The starting design was a 65-residue minibinder that laid its first two helices against ribosomal RNA small subunit methyltransferase I from Mycoplasmopsis pulmonis. All structures and outcomes described here were computed predictions, untested by experiment.

Target sequence: MAKIYIVGTPIGNLSDITLRALETLKKVDYIACEDTRVSKILLNHYQINKPLFSYHKFNEKSKLNYIFELVESGSDVALISDSGMPVISDPGFLLIREAKKKNIDLEVIPGVSAFSMAFVKSSFPLPFSFLGFLNDKTGKRKNELKKLSAGISYISYVSKYKLIQTLKDLKEVFGLNVEVFLTRELTKKFENDYTGTIDEIIDQLGESIKGEFTLIFFIKQA

Starting binder sequence: MFDPRFAPFVRILQRKFEDFKREGMPDDERRDFLDDLEQLLRAAERYGDAAGAALARRMIAEVRR

In silico complex, binder last:
């Protein structure tokens, strides 16, 4: 019976792809990907020449029909995102839910997730909660922060454009009752980690902020 | 003759093409459909499938106009 494969891909270093991911991508009949241009970088590097089509937030409903019709015709289909594990913070949840309703075979192929790597590097305590992205608006972001419980480590992805204000919001909401770990450019050449008080981290970042960031913070008991 | 390996994809895209000719489609869907047709063309060229490539080129030309 034909399968759908949910395949993890690298988050910045092409060498982080697993052998099972490579084997899977080479054996499937079709690859659904978030951005065909982005995914071709990985696929060309590993000489994977499979028919592609896009599958993203804005076409997800119509492209589900492509995937299900291909599978019902006996074709294996892999889903990948632009980086990392599909579905988490990415489109694909609807695909998984509908495939289960149809009793279509699904297999998840392991891959890198930036939040888990950042957590390992942080040495921050369990339990943790992965928040995805905090709200882009400062007022809404502060309201979300105020609802968070003490004694838990929280993990968020933060854009370079929102990083400084997000750190300032943490300081405003929690004062001295928050510990922060920040990492940038995970797996890439200029990967770097930042620790200290929020003011120390802001000073270390300087004025030219570049790259992709993962933020971890721990709210201390008052 | 189409390569049997991607014949199901050809059938999906041909059906969508007939729907386009009958009903049209919104601009964002049309751009997405053109990308799908371009991926079919590239696959057909890569496998040396002249019939598949010619079909893809014909559909692309009509969707653009």
């Amino acid at each position: 019976m034909a399968k759908i494969y949910i395949v993890g891909t690298p988050i910045g270093n092409l060498s982080d792809i697993t052998l099972r991911a490579l084997e899977t991508l080479k054996k499937v009949d079709y690859i659904a990907c978030e951005d065909t241009r982005v995914s071709k970088i990985l696929l060309n590097h590993y000489q994977i020449n499979k028919p592609l089509f896009s599958y993203h937030k804005f076409n997800e409903k119509s492209k589900l029909n492509y995937i299900f019709e291909l599978v019902e015709s006996g074709s294996d289909v892999a889903l990948i995102s632009d980086s990392g594990m599909p579905v988490i913070s990415d489109p694909g949840f609807l695909l998984i839910r509908e495939a289960k309703k149809k009793n279509i075979d699904l297999e998840v192929i392991p891959g890198v997730s930036a939040f888990s790597m950042a957590f390992v590097k942080s040495s921050f305590p369990l339990p943790f909660s992965f928040l995805g992205f905090l709200n882009d608006k400062t007022g809404k972001r502060k309201n979300e922060l105020k609802k968070l419980s003490a004694g838990i480590s929280y993990i968020s992805y933060v854009s370079k454009y929102k990083l400084i204000q997000t750190l300032k919001d943490l300081k405003e909401v929690f004062g001295l009752n928050v510990e922060v770990f920040l990492t940038r450019e995970l797996t890439k050449k200029f990967e770097n980690d930042y620790t200290g008080t929020i003011d120390e981290i802001i000073d270390q970042l300087g004025e030219s902020i570049k790259g992709e960031f993962t933020l971890i913070f721990f709210i201390k008991q008052a | 003759m189409f390569d049997p390996r991607f014949a199901p994809f050809v059938r999906i895209l041909q059906r969508k093409f007939e729907d386009f000719k009958r009903e049209g489609m919104p601009d964002d869907e049309r751009r997405d459909f053109l990308d799908d047709l371009e991926q079919l063309l590239r696959a057909a060229e890569r496998y040396g499938d002249a019939a598949g490539a010619a079909l893809a080129r014909r559909m692309i030309a009509e969707v653009r106009r």

On binder helix 1, Phe9, Ile12 and Leu13 covered a largely hydrophobic patch formed by target Tyr30, Phe53, Tyr66 and Leu70. Helix 2 made more polar contacts, running from target Asn59 and Lys63 past Lys40 to Asn49. All substitutions below refer to the binder.

## Round 1

In helix 2, p.Gln39Asn/p.Arg42Glu altered a glutamine that touched target Thr36, Lys40 and Leu52, and an arginine close to that same lysine. The pair was predicted to strengthen binding slightly and became the incumbent. Asn39 added a hydrogen bond to target Thr36, while Glu42 formed a salt bridge with target Lys40. Turning repulsion into attraction plausibly helped, although neither substitution was tested alone.

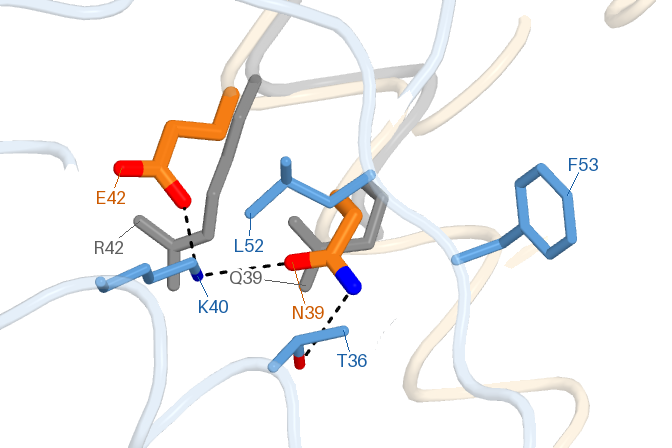
The p.Gln39Asn/p.Arg42Glu site, with old side chains in gray, new ones in orange, and target Thr36, Lys40, Leu52 and Phe53 in blue. Throughout, dashed lines are the polar contacts of just the one model drawn; the description keeps to bonds found in a majority of the models.

## Round 2

The substitutions p.Phe9Leu/p.Asp32Tyr replaced the ring on the hydrophobic patch and an aspartate bonded to target Ser54, Asn59 and Lys63. Expected affinity was essentially unchanged, and the incumbent stayed. Leu9 reached only target Tyr30, whereas Tyr32 lay against target Ser54 and hydrogen-bonded to His56. Gains at one site may have offset losses at the other.

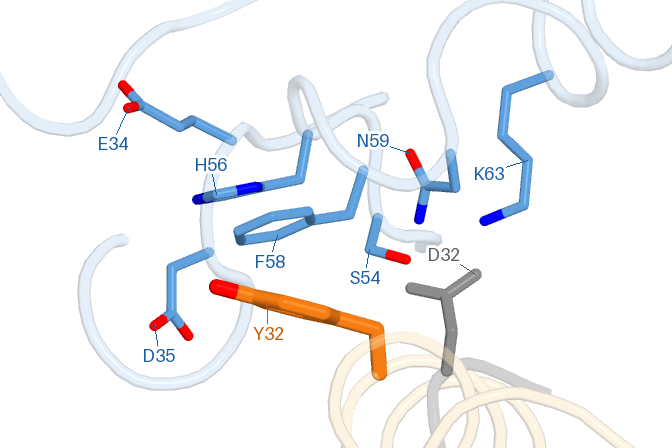
The p.Asp32Tyr site with target Ser54, His56, Asn59 and Lys63.

## Round 3

With p.Asp35Glu, a helix 2 residue lacking any stable target contact was lengthened. Predicted binding hardly moved, so the change was dropped. Glu35 hydrogen-bonded to target Thr36 but also approached the target's own Asp35, where repulsion may have cancelled the benefit.

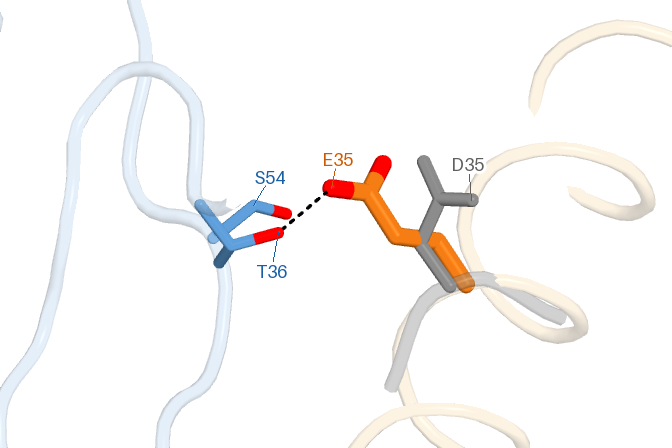
The p.Asp35Glu site beside target Thr36 and Ser54.

## Round 4

Binder Leu13 rested on target Tyr66, and binder Arg46 on target Asn49, before p.Leu13Met/p.Arg46Gln. This variant was expected to reduce affinity slightly and was set aside. Both new residues kept those partners, and Gln46 added a hydrogen bond to its neighbour. However, target Tyr66 lost its contact with binder Phe9 and its hydrogen bond to binder Asp36, perhaps because methionine disturbed the local packing.

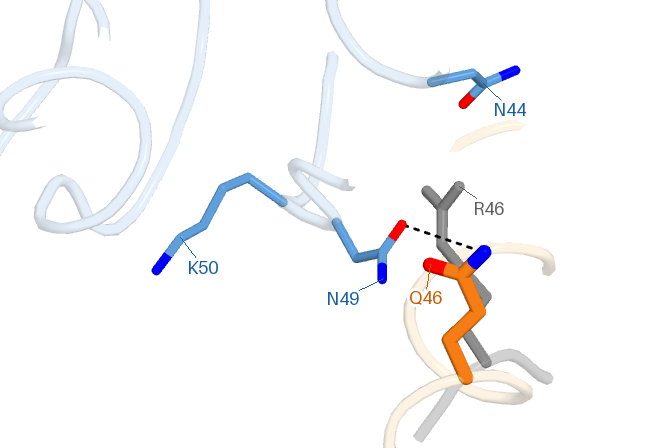
The p.Arg46Gln site with target Asn44, Asn49 and Lys50.

## Round 5

The combination p.Asn39Gln/p.Tyr47Arg/p.Glu62Val changed the asparagine bonded to target Thr36 and Lys40, a tyrosine bonded to the backbone of target Asn49, and a helix 3 residue outside the interface. It left predicted affinity about level and was not kept. Gln39 resumed its original contacts, while Arg47 and Val62 found no lasting partner, suggesting that the lost hydrogen bonds mattered little.

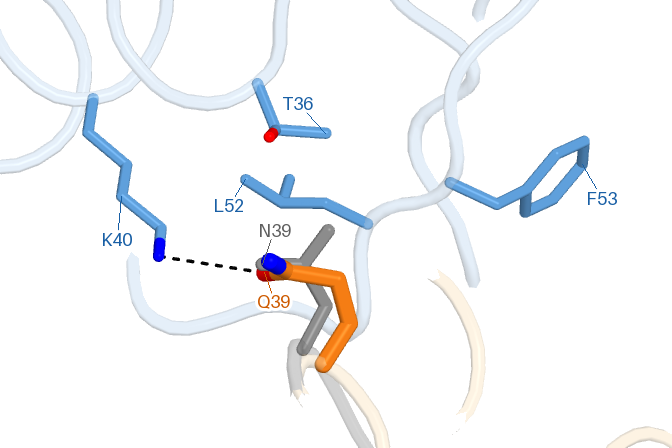
The p.Asn39Gln site among target Thr36, Lys40, Leu52 and Phe53.

## Round 6

In p.Pro8Trp/p.Arg15Glu/p.Asp36Ile, the proline had touched target Ser73, the arginine had paired with target Glu69, and the aspartate had bonded to target Lys63 and Tyr66. The set was predicted to weaken binding greatly and was rejected. No reliable pose emerged, so new contacts could not be assigned. Lost salt bridges, an acid facing target Glu69 and added bulk at position 8 were all possible causes.

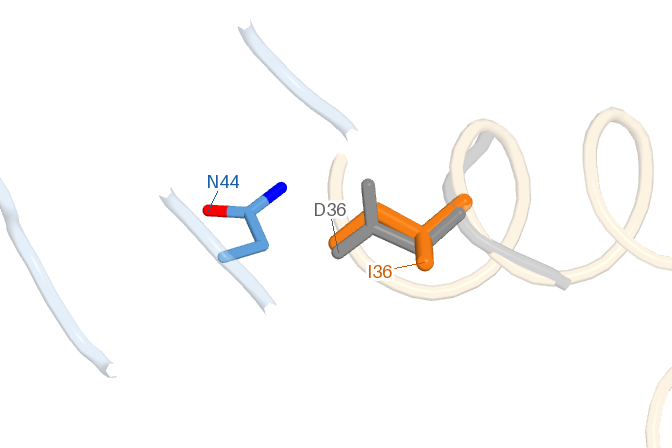
The p.Asp36Ile site and target Asn44, with the previous binder superimposed on the new pose.

## Round 7

The single substitution p.Arg46Asn shortened the helix 2 side chain lying against target Asn49. It was expected to enhance affinity, and the variant became the incumbent. Asn46 touched the same residue, so the contacts did not explain the gain.

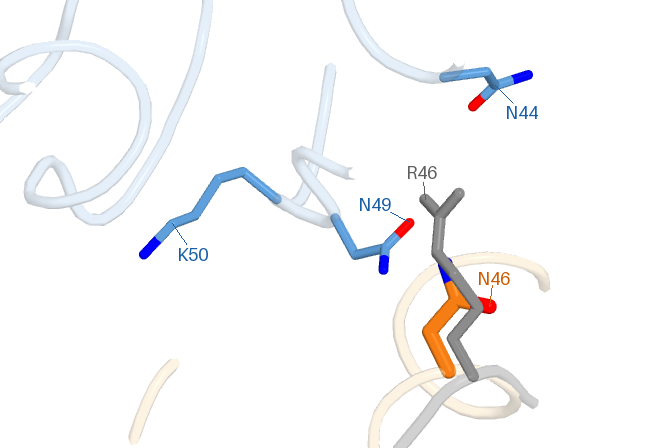
The p.Arg46Asn site with target Asn44, Asn49 and Lys50.

## Round 8

Next, p.Pro8Trp/p.Phe9Trp/p.Asp32Thr replaced the proline on target Ser73, the phenylalanine on the hydrophobic patch, and the aspartate bonded to target Ser54 and Lys63. A large reduction in affinity was predicted, and the incumbent stood. The binder could not be placed with confidence. Trp8, shared with round 6, may have been too large for its site, but it was never tested alone.

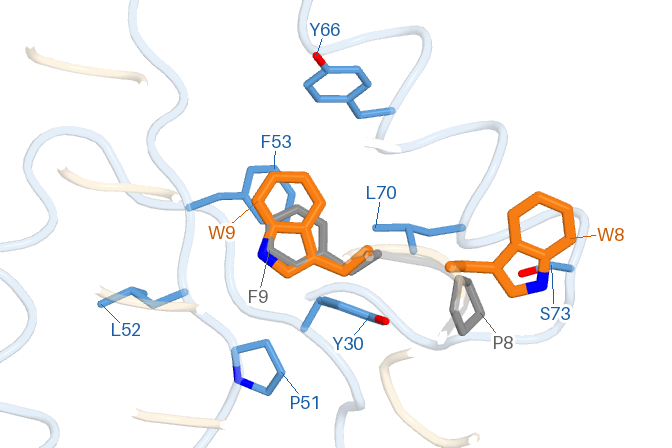
The p.Pro8Trp/p.Phe9Trp site with target Tyr30, Phe53, Tyr66, Leu70 and Ser73.

## Round 9

The set p.Phe9Trp/p.Asn39Glu/p.Asn46Arg changed the same phenylalanine, along with the asparagines that met target Lys40 and Asn49, respectively. It was predicted to weaken binding and was discarded. Trp9 extended to target Leu70, Glu39 paired with target Lys40, and Arg46 bonded to the backbone of target Lys50. Meanwhile, binder Pro8 and Leu13 lost their packing, so the larger ring may have displaced helix 1. Undoing round 7 could also have contributed.

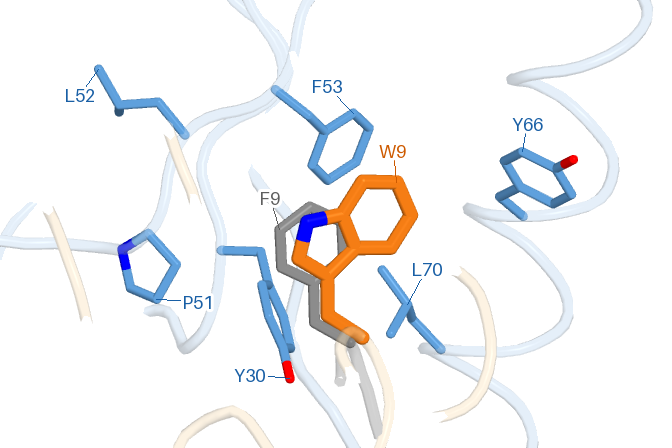
The p.Phe9Trp site among target Tyr30, Phe53, Tyr66 and Leu70.

## Round 10

Those asparagines, beside target Lys40 and Asn49, reverted to their starting identities in p.Asn39Gln/p.Asn46Arg/p.Glu62Val, which also altered the noncontacting helix 3 glutamate. No appreciable change in affinity was expected, and the incumbent remained. Gln39 kept the same partners, Val62 had none, and Arg46 hydrogen-bonded to target Asn49. The advantage of Asn46 therefore seemed to depend on context.

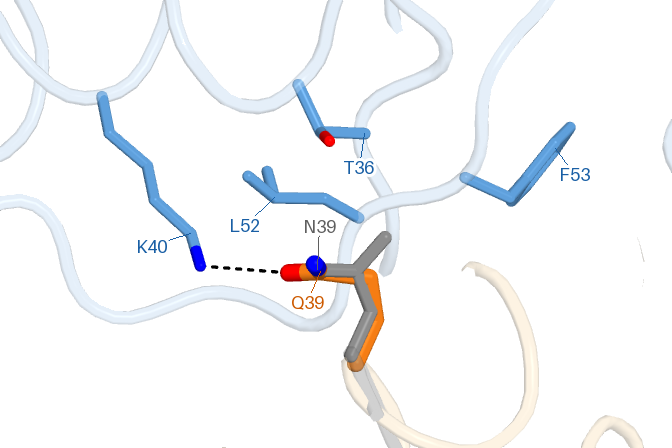
The p.Asn39Gln site with target Thr36, Lys40, Leu52 and Phe53.

## Round 11

Before p.Arg5Thr/p.Lys16Arg/p.Asp28Arg, binder loop residue Arg5 bonded through its backbone to target Tyr30, binder Lys16 bonded to target Tyr66, and binder Asp28 had no regular partner. Together the substitutions were predicted to strengthen binding, and all were carried forward. Arg16 kept the hydrogen bond despite lying near the positive charge of target Lys63, while Thr5 and Arg28 made no persistent contact. These contacts offered no clear reason for the gain.

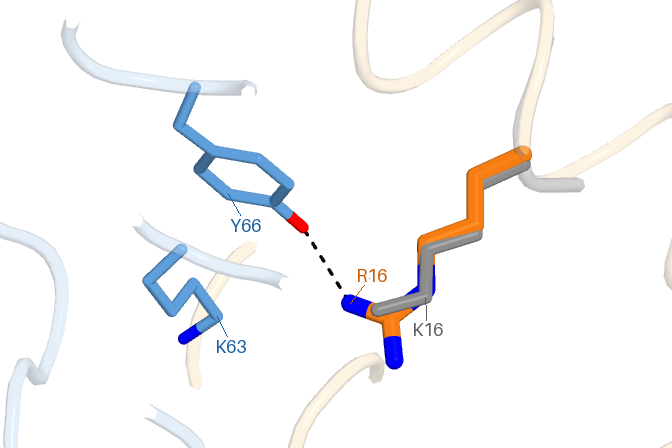
The p.Lys16Arg site beside target Lys63 and Tyr66.

## Round 12

The substitutions p.Phe6Leu/p.Tyr47Arg/p.Leu55Val affected a helix 1 ring on target Tyr30 and Pro51, the tyrosine on target Asn49, and a helix 3 leucine outside the interface. A slight enhancement of affinity was expected, making this the incumbent. Leu6 retained target Pro51, Arg47 and Val55 had no stable target partners, and binder Thr5 gained a backbone hydrogen bond to target Tyr30. The neighbouring loop may have settled more favorably, though no single substitution could be credited.

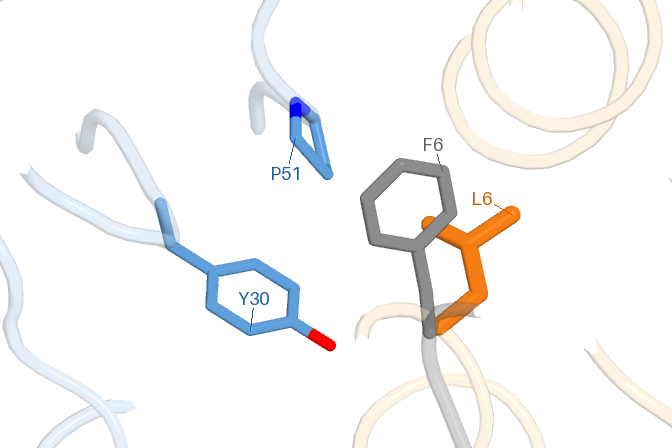
The p.Phe6Leu site with target Tyr30 and Pro51.

## Round 13

In helix 2, p.Ala43Leu enlarged a residue that sat against target Pro51. This alone was predicted to weaken binding sharply, and alanine was retained. Leu43 touched target Asn49, Lys50 and Pro51, but binder Arg16 and Asp36 lost their hydrogen bonds to target Tyr66, and binder Pro8 left target Ser73. The leucine probably acted as a wedge, gaining local contact while shifting the rest of the binder.

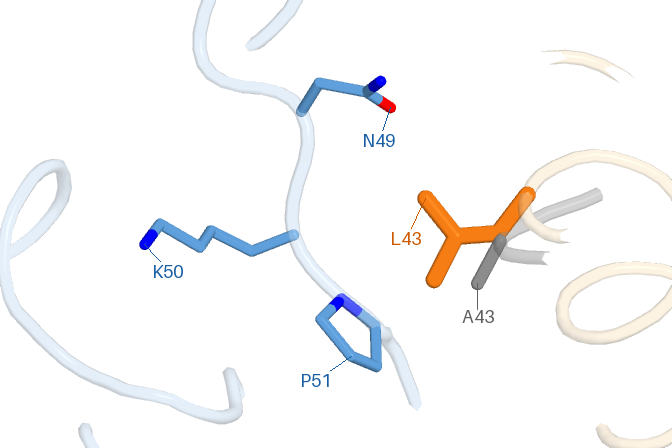
The p.Ala43Leu site against target Asn49, Lys50 and Pro51.

## Round 14

Of the residues changed by p.Thr5Ile/p.Asp27Pro/p.Ala50Arg, only the threonine had a steady contact, its backbone bond to target Tyr30. Binding was predicted to stay much the same, and the variant was not adopted. Ile5 added packing on target Asp29 and kept the bond, as suited an interaction made by the main chain. Pro27 and Arg50 stayed out of the interface.

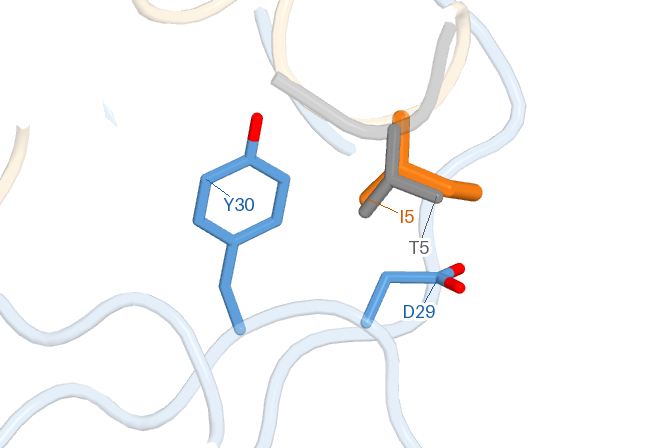
The p.Thr5Ile site beside target Asp29 and Tyr30.

## Round 15

The set p.Arg16Val/p.Asp36Glu/p.Glu42Trp replaced the arginine and aspartate hydrogen-bonded to target Tyr66, and the glutamate paired with target Lys40. It was expected to reduce affinity substantially and was rejected. Val16 merely rested on target Tyr66 and Trp42 on target Asn49, while Glu36 preserved the aspartate's bonds. The lost polar interactions, including those of binder Asp32 with target Ser54 and Asn59, probably outweighed the new packing.

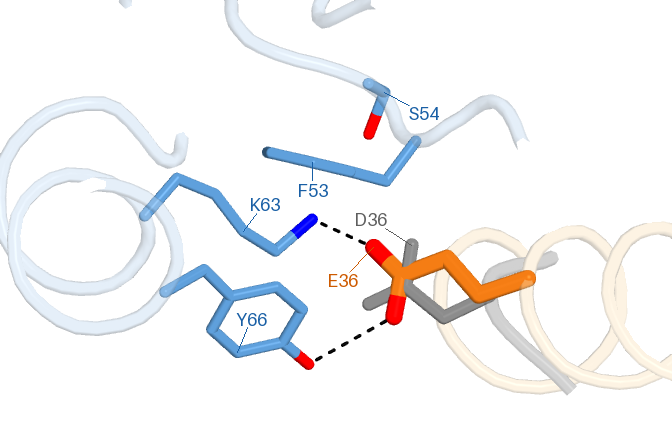
The p.Asp36Glu site with target Phe53, Ser54, Lys63 and Tyr66.

## The resulting design

The best design was the incumbent from round 12, carrying p.Arg5Thr/p.Phe6Leu/p.Lys16Arg/p.Asp28Arg/p.Gln39Asn/p.Arg42Glu/p.Arg46Asn/p.Tyr47Arg/p.Leu55Val. It was predicted to bind far more strongly than the start, through a confidently modelled interface in which binder Arg28 also reached target Phe58.

Final binder sequence: MFDPTLAPFVRILQRRFEDFKREGMPDRERRDFLDDLENLLEAAENRGDAAGAAVARRMIAEVRR

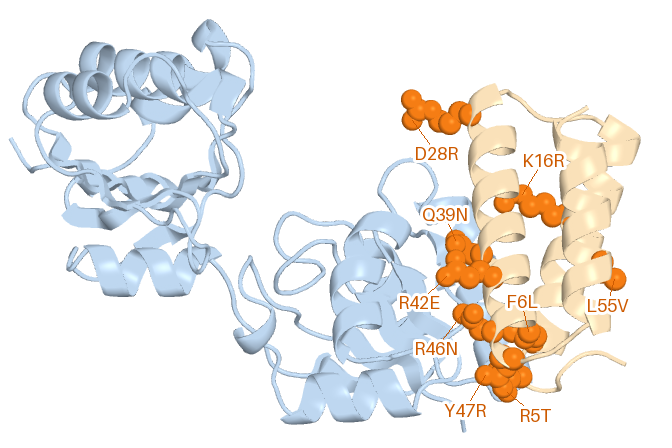
The final complex, with the target in pale blue, the binder in pale orange, and side chains differing from the start as orange spheres.

The predictions favored hydrophobic side chains at binder positions 6, 9, 12 and 13, covering target Pro51 and the patch around Tyr66. Around these, they favored complementary polar groups: binder Arg15 facing target Glu69, a hydrogen-bond donor at 16 for target Tyr66, and acids at 36 and 42 for target Lys63 and Lys40. Most of this evidence came from combined substitutions or retained contacts. Single substitutions supported a small residue at 43 and, in at least one context, asparagine at 46, while positions 35, 39 and 47 appeared more tolerant.

The predictions argued against bulk at 43, probably against tryptophan at 8, and against stripping away several polar interactions together. Extra local contacts offered no predicted benefit when they came at the expense of the arrangement around target Tyr66.